Designing a nanobody against a Prevotella HEAT repeat protein

The site on this HEAT repeat domain-containing protein from Prevotella posed a problem of mixed chemistry. Its helices and loops placed exposed hydrophobic side chains among both acidic and basic ones, so a binder had to cover greasy patches without stranding the charges beside them. Every structure and effect on binding described here was computed, not measured.

Target sequence: MTAVETACADHWAARLARSHGAAEIDALCVECTGNEGLMNMVYQLMDSDDSRTATNALWLLNHLPKSEDVWLETHRADLIARTVAEEVSGRRRMLLCLVSRLPFGADDVRIDLLNFCFDHALQPRETAACRALCVKLAYELCRHYPELLRELHITLREMMLDPLPPSVASAVMSVKRHLPKTWKV

Starting nanobody: QVQLVESGGGVVQPGRSLRLSCAASGSISSLDAVGWYRQAPGKQRELVASIRKSGSRTNYADSVKGRFTISRDNSKNTMYLQMNSLKPEDTAVYYCYALLILLEEENNFESEDYWGQGTQVTVSS

Backbone model:
Amino acid sequence: MTAVETACADHWAARLARSHGAAEIDALCVECTGNEGLMNMVYQLMDSDDSRTATNALWLLNHLPKSEDVWLETHRADLIARTVAEEVSGRRRMLLCLVSRLPFGADDVRIDLLNFCFDHALQPRETAACRALCVKLAYELCRHYPELLRELHITLREMMLDPLPPSVASAVMSVKRHLPKTWKV
Amino acid sequence: QVQLVESGGGVVQPGRSLRLSCAASGSISSLDAVGWYRQAPGKQRELVASIRKSGSRTNYADSVKGRFTISRDNSKNTMYLQMNSLKPEDTAVYYCYALLILLEEENNFESEDYWGQGTQVTVSS
């Protein structure tokens, strides 16, 4: 990294650290949209030792418009690895949101991500937002493979044995509408 | 028809261990998923642990990871929950659960779930 790149990264880190709300994050997001150099730099700031900078960098990336999904895909493997390893619930939700923007065709199945989604969908103490994202993402990973759809069916049946928060129930019902109709409850 | 019978519950002091057993009337190796759920007084039932047909995938509630181990012994037609380092918050009725897929056609799945009667586990000082 050059001295100019380091000074730019330090400047952006300071701006992210002092940002307090969505309007400030949106303004920074607009400034970097369309600029791969800046977007890559913000991406690297997720690794900042300052947790506020790191979290706000991730928050900014979540606000990128759909036009940047192609850029986001260049980080596919790293985003998935970060998501599977993330221990902080709020950061995990934001990482799941980014990963959910990635396309998942027949060749894109990652078993580590799928196992993560099944585990967290079944965790009764995981946040409802993360559980719902995991259900939807698990479907996107499973939909091309009958054996994986079988595992998804079992997982959804296990989830439905207990009362579900409304957003999780909605996600389960949404996935069921895309599957063959006969899931006996 | 699968019937599930739990055993091994009881009253223990914090820090001690219990092993729950669940015997199945049919072949346990044919069940697509088996597991344990628990319900404490005044709380919703929650997943404790589950294990898939092959034994290769297990799921644990975060509250029991590292302390509880689910296993199945196909030769004895029984599944087990080894509960170590028990805490007062583990106090609950523990239910054995199983799922069997009855029909699998082109991603169209019919399945049935089976429950045991429950066994009480009480962890008190």
């Amino acid at each position: 990294m050059t001295a100019v790149e380091t000074a730019c990264a330090d400047h952006w880190a300071a701006r992210l650290a002092r940002s307090h709300g969505a309007a400030e994050i949106d303004a920074l997001c607009v400034e970097c949209t369309g600029n791969e150099g800046l977007m890559n730099m913000v991406y690297q700031l997720m690794d900042s030792d300052d947790s506020r900078t790191a979290t706000n960098a991730l928050w900014l990336l979540n606000h990128l418009p759909k036009s940047e999904d192609v850029w986001l895909e260049t980080h596919r493997a790293d985003l998935i690895a970060r998501t599977v390893a993330e221990e902080v619930s709020g950061r995990r939700r934001m990482l799941l949101c980014l990963v959910s923007r990635l396309p998942f065709g027949a060749d894109d199945v990652r078993i580590d991500l799928l196992n993560f989604c099944f585990d967290h969908a079944l965790q009764p103490r995981e946040t409802a937002a993360c559980r719902a994202l995991c259900v939807k993402l698990a479907y996107e990973l499973c939909r091309h493979y009958p054996e994986l759809l079988r595992e998804l069916h079992i997982t959804l049946r296990e989830m439905m044995l207990d009362p579900l928060p409304p957003s999780v129930a909605s996600a389960v019902m949404s996935v069921k509408r895309h599957l063959p109709k006969t899931w006996k409850v | 028809q699968v019937q599930l019978v739990e055993s091994g519950g009881g009253v223990v002091q914090p820090g001690r261990s219990l092993r729950l057993s669940c015997a199945a009337s049919g072949s346990i190796s044919s069940l697509d998923a088996v597991g344990w759920y628990r319900q404490a007084p005044g709380k919703q039932r929650e997943l404790v642990a589950s294990i898939r047909k092959s034994g290769s995938r297990t799921n644990y509630a975060d509250s029991v990871k590292g302390r509880f181990t689910i296993s199945r012994d196909n030769s004895k037609n029984t599944m087990y929950l080894q509960m170590n380092s028990l805490k007062p918050e583990d106090t609950a009725v523990y239910y054995c659960y199983a799922l069997l897929i009855l029909l699998e056609e082109e991603n169209n799945f019919e399945s049935e779930d089976y429950w045991g009667q429950g066994t009480q586990v009480t962890v008190s000082s």

Numbering runs sequentially along each chain rather than following an antibody scheme. All changes were made in the binder.

1. Together, L103D and E112D in CDR3 were predicted to strengthen binding. D103 grazed target W183 where leucine had lacked a steady partner, and D112 gave up a slight contact with target R157. The pose shifted: binder A61 settled on target P124 and binder Y97 hydrogen-bonded to target E158, while binder I101 left target R150 and I154. Any benefit was probably indirect and could not be assigned to either change. This mutant became the working design.

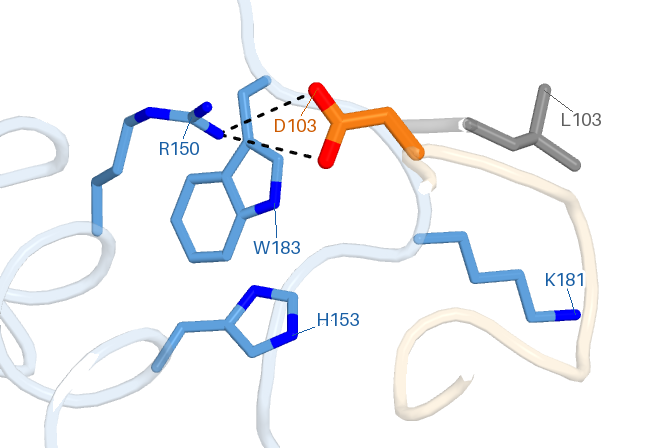
L103D near target R150, H153, K181 and W183, with the old binder laid onto the new pose; in all close-ups the old side chain is gray, the new one orange and target residues blue. Dashes in these pictures mark polar contacts in a single prediction; only those that persist from model to model count as bonds in the text.

2. The A33I mutant, in CDR1, was predicted to bind far less avidly than the working design. Alanine had rested on target E158, and isoleucine reached I154 as well. Elsewhere, binder L47 came off target L122, binder L99 came off E158, and binder R57 formed a salt bridge with target D119. These contacts did not readily explain so large a loss. The mutant was dropped.

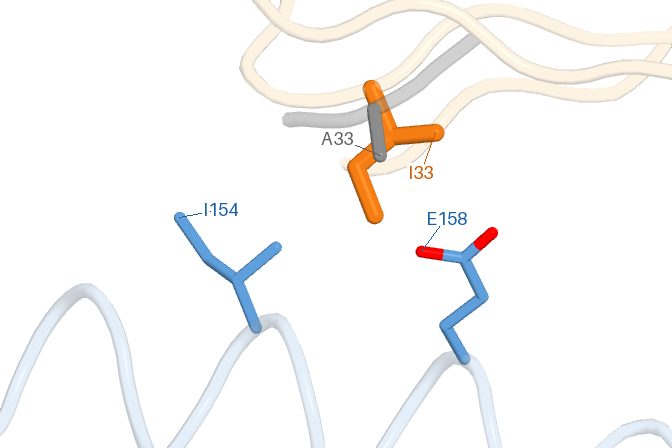
A33I beside target I154 and E158.

3. Introducing R52V in CDR2 and D103W in CDR3 lowered predicted binding sharply, leaving no reliable pose. R52 had bridged target E151 and E158, hydrogen-bonded to T155 and the E151 backbone, and lain against I154; D103 had only brushed W183. Valine can supply none of those polar bonds, making it the likelier culprit, though the changes were not separated. Neither was kept.

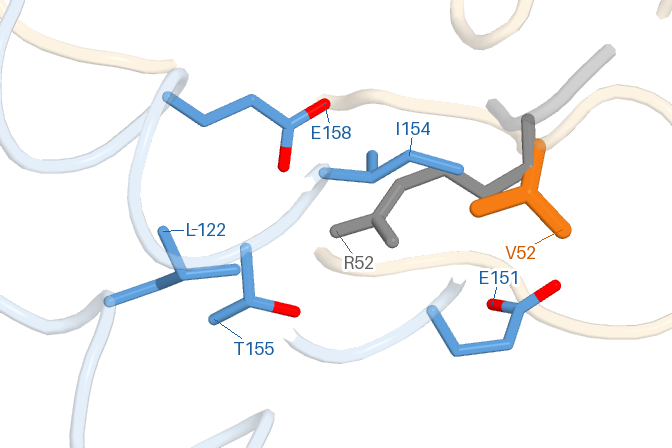
R52V among target L122, E151, I154, T155 and E158.

4. Modelled binding after L31M and A33I, both in CDR1, was stronger. I33 again extended alanine's contact from target E158 to I154, and binder Y37 gained a hydrogen bond to target D162. Residue 31 had no steady target contact as leucine or methionine, yet it alone distinguished this mutant from the second. Methionine may have helped the loop accommodate the branched isoleucine. Both changes entered the working design.

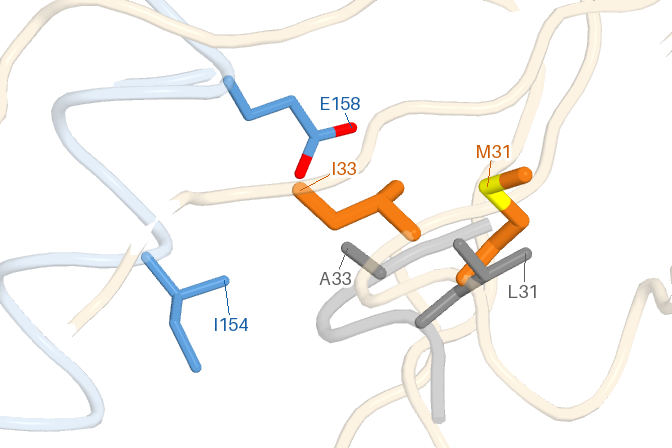
A33I and L31M, with target I154 and E158.

5. With D32S in CDR1, the binder was expected to bind far less tightly. Aspartate had formed a salt bridge with target R150, whereas the neutral serine found no steady partner. Binder K65 also lost its bridge to target D119, which paired with binder R57 instead. The lost charge plausibly mattered, and D32 stayed.

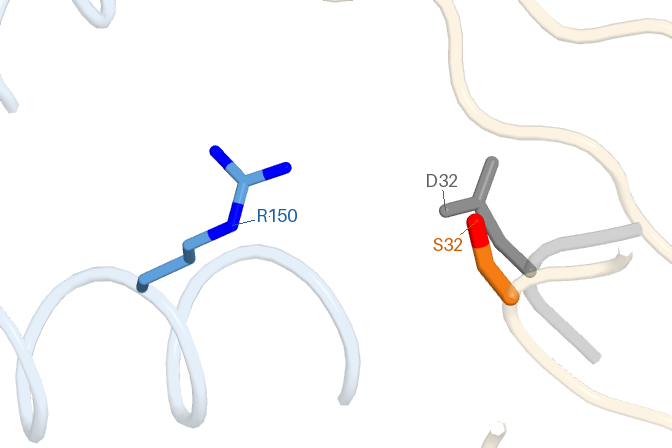
D32S opposite target R150.

6. I101D in CDR3 was predicted to leave binding about unchanged. Isoleucine had lain against target I154 and R157; aspartate kept the I154 contact and hydrogen-bonded to H153. Further along the loop, binder E105 and N107 bonded to the backbone of target W183 and P180, respectively. New polar contacts may have offset the lost hydrophobic packing. The working design retained I101.

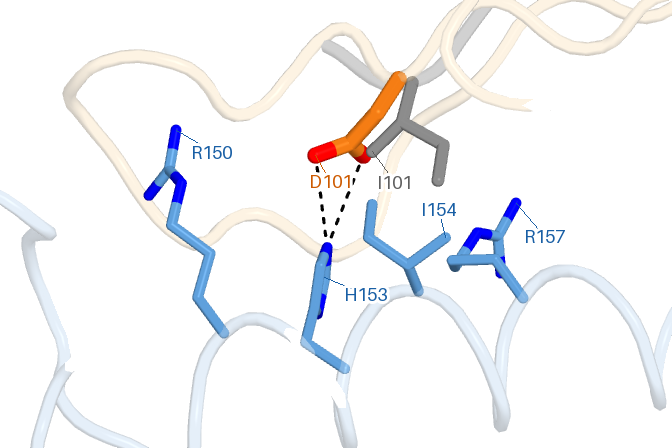
I101D among target R150, H153, I154 and R157.

7. The mutant carrying I101Q and E104D, both in CDR3, was computed to bind much less avidly. No dependable pose emerged. I101 had covered target I154 and R157, while E104 had merely skimmed T182 and W183. Since aspartate was tolerated at 101, polarity alone was a poor explanation, and the cause remained unresolved. The pair was discarded.

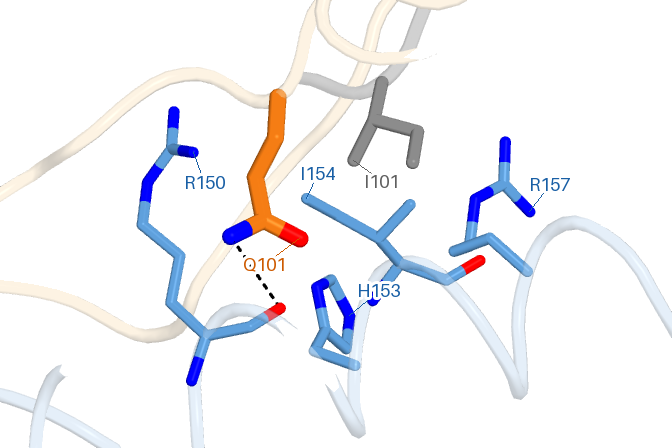
I101Q with target R150, H153, I154 and R157.

8. Introducing R57Y in CDR2 and I101V in CDR3 greatly lowered predicted binding. Arginine had hydrogen-bonded to target N115 and leaned on F118; tyrosine touched both and hydrogen-bonded to D119. V101 held target I154 but traded R157 for H153. Meanwhile, binder E46 lost its packing on target P124 and its salt bridge with R125, which may have outweighed the local gains. Neither change was adopted.

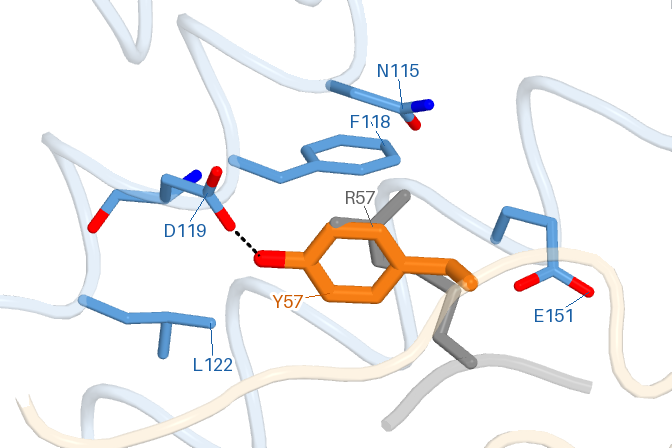
R57Y against target N115, F118, D119, L122 and E151.

9. Computed binding after S50I in CDR2 and N107W in CDR3 was far weaker. Serine's hydrogen bond to target E158 gave way to isoleucine packing on E158 and L161. W107 found no steady partner, where asparagine had grazed target K176. The pose moved, and binder Y37 left target D162. Covering a carboxylate while removing its donor could have been costly, though the tryptophan may have contributed. The working design stood.

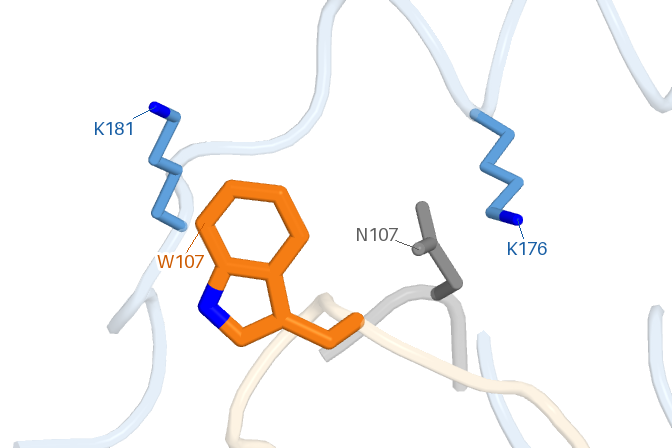
N107W near target K176 and K181.

10. With I101M and E110Y in CDR3, the binder was expected to bind much less tightly. Methionine kept target I154, added R150 and H153, and released R157. E110 had made a backbone hydrogen bond with R157, but tyrosine only brushed T182 and W183. In the shifted pose, binder E46 again left target P124 and R125. The loop had apparently exchanged its hold on R157 for less useful contacts, and the mutant was set aside.

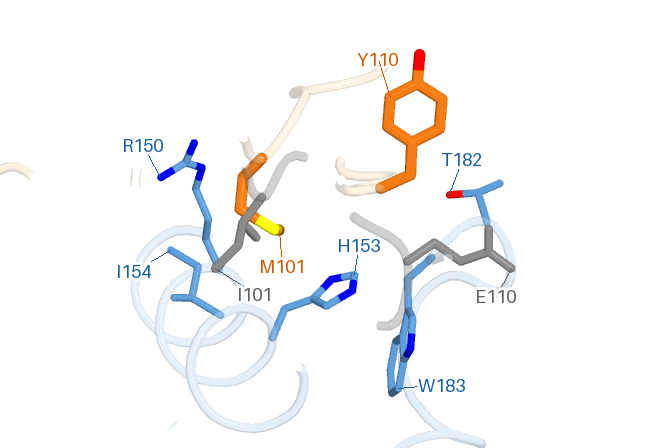
I101M and E110Y with target R150, H153, I154, T182 and W183, the old binder laid onto the new pose.

11. I33T in CDR1 and S50F in CDR2 were together predicted to weaken binding severely. No credible pose was obtained. I33 had packed against target I154 and E158, and S50 had hydrogen-bonded to E158. Threonine offers less hydrophobic surface, and phenylalanine adds bulk without a donor, so either could have disturbed this spot. Both were rejected.

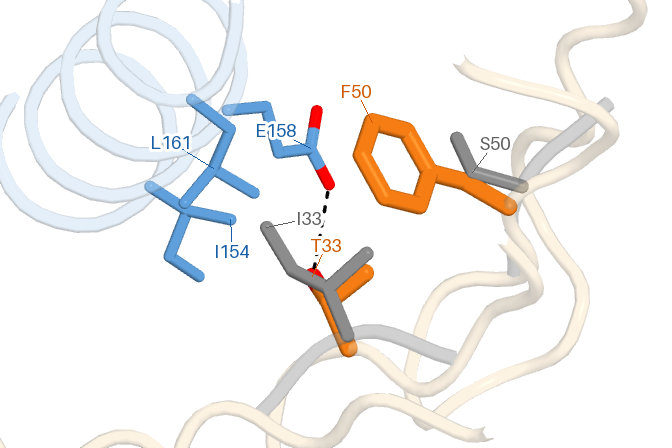
I33T and S50F around target I154, E158 and L161.

12. The Y97V mutant, at the base of CDR3, was predicted to bind more avidly than the working design. Tyrosine had hydrogen-bonded to target E158 and rested on L161, while valine made no steady contact. However, binder W115 now packed on L161 and binder S111 hydrogen-bonded to target R157, although binder Y37 lost its bond to target D162. Removing the ring may have let its neighbours seat better. V97 was carried forward.

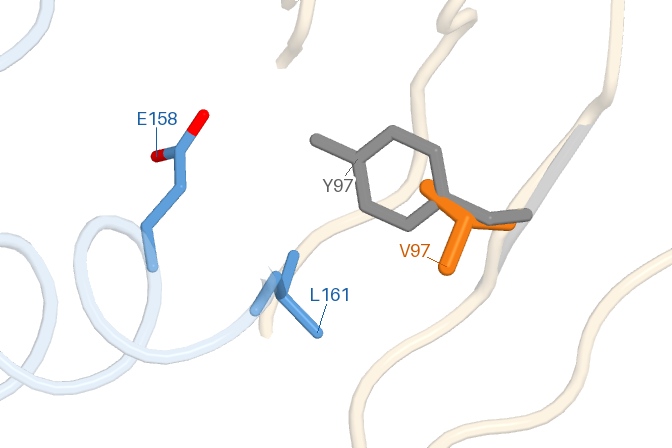
Y97V next to target E158 and L161.

13. Introducing I101S and D103V in CDR3 cut predicted binding steeply. Isoleucine had spanned target H153, I154 and R157, but serine scarcely reached R157. Residue 103 swapped one glancing contact, with target W183, for another, with V185. New salt bridges appeared elsewhere, but binder E46 lost target P124 and R125. Reduced packing at 101 was a plausible, unisolated cause. The working design stayed as it was.

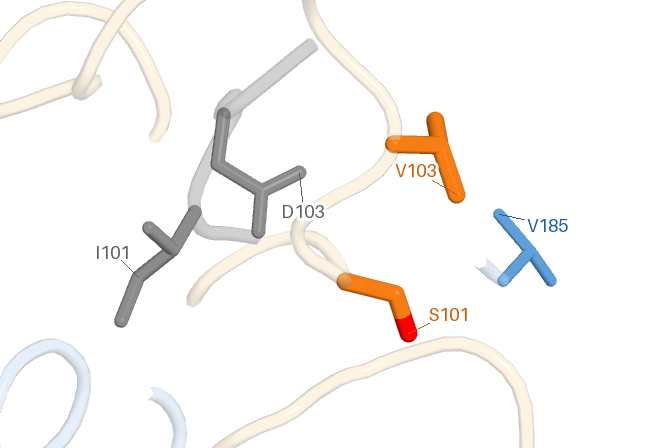
I101S and D103V with target V185, the old binder laid onto the new pose.

14. Modelled binding after E104T and N108H in CDR3 was about the same. Threonine skimmed target K181 and T182, much as glutamate had skimmed T182. Histidine packed on K181, where asparagine had grazed K176. These peripheral contacts seemed to count for little, and the changes were not retained.

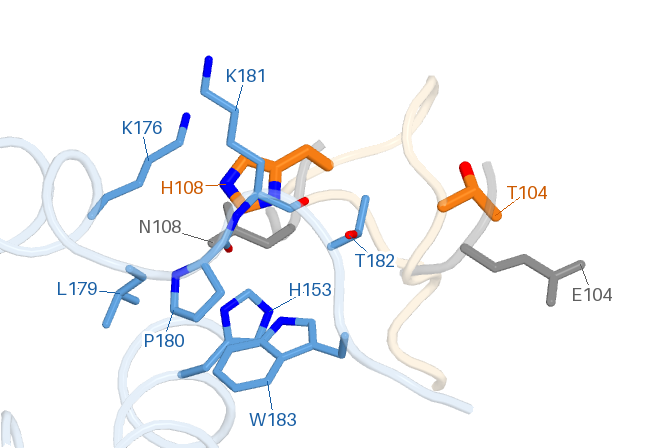
N108H and E104T near target H153, K176 and the L179–W183 stretch.

15. With S50M and R52N in CDR2, the binder was expected to bind far less tightly. Its pose could not be placed with confidence. Methionine removed the serine hydroxyl that had bonded to target E158, and the short, neutral asparagine could not reproduce arginine's bridges to E151 and E158. Either loss might have sufficed, and neither change was kept.

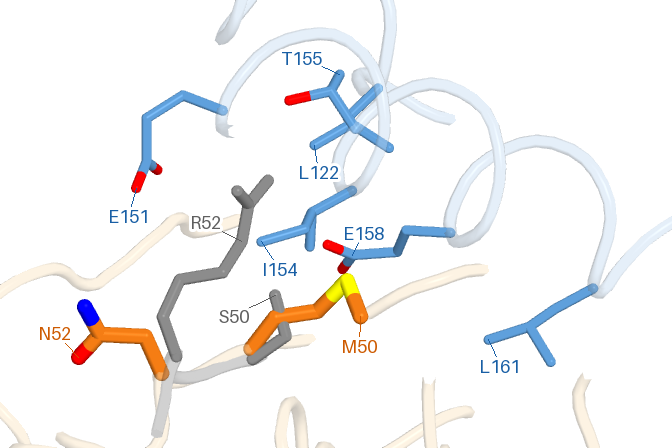
R52N and S50M with target L122, E151, I154, T155, E158 and L161, the mutant laid onto the earlier pose.

The best design overall was mutant 12, carrying L31M, A33I, Y97V, L103D and E112D. It was predicted to bind far better than the starting nanobody, with a confidently modelled interface.

Final sequence: QVQLVESGGGVVQPGRSLRLSCAASGSISSMDIVGWYRQAPGKQRELVASIRKSGSRTNYADSVKGRFTISRDNSKNTMYLQMNSLKPEDTAVYYCVALLILDEEENNFESDDYWGQGTQVTVSS

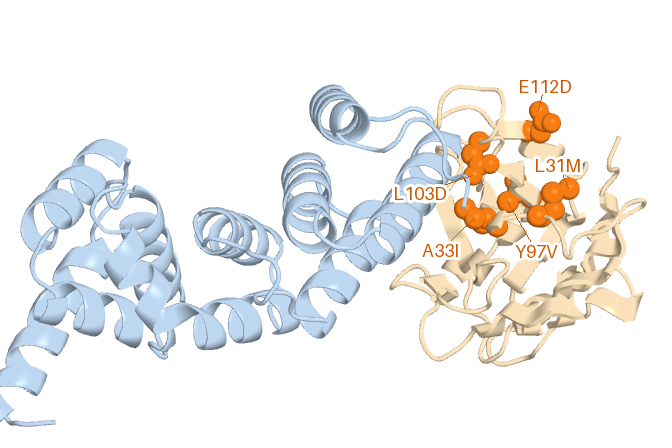
The final complex, with the target pale blue, the binder pale orange and side chains that differ from the start shown as orange spheres.

The predictions favored an arginine at binder position 52 spanning target E151 and E158, with a small hydrogen-bond donor at 50, although both positions were changed only in pairs. Around this polar centre lay hydrophobic contacts from the binder: I33 and I101 on target I154, F109 across target H153, L156, M160 and V172, and Y37 and W115 on target L161. I33 was favored only alongside M31, aspartate was tolerated at 101, and valine outdid tyrosine at 97.

The models also favored keeping the acid at binder position 32, even though its bridge to target R150 was not evident in the final complex. Binder R57 on target N115 and F118, binder E46 on target P124 and R125, and the backbone bond from binder E110 to target R157 completed the preferred arrangement. The changes to avoid were those that put hydrophobic bulk at 50, removed the charge at 32 or 52, or pulled E46 off the target loop. Extra contacts alone were a poor guide: a salt bridge from binder R57 to target D119 appeared repeatedly in mutants predicted to bind far worse.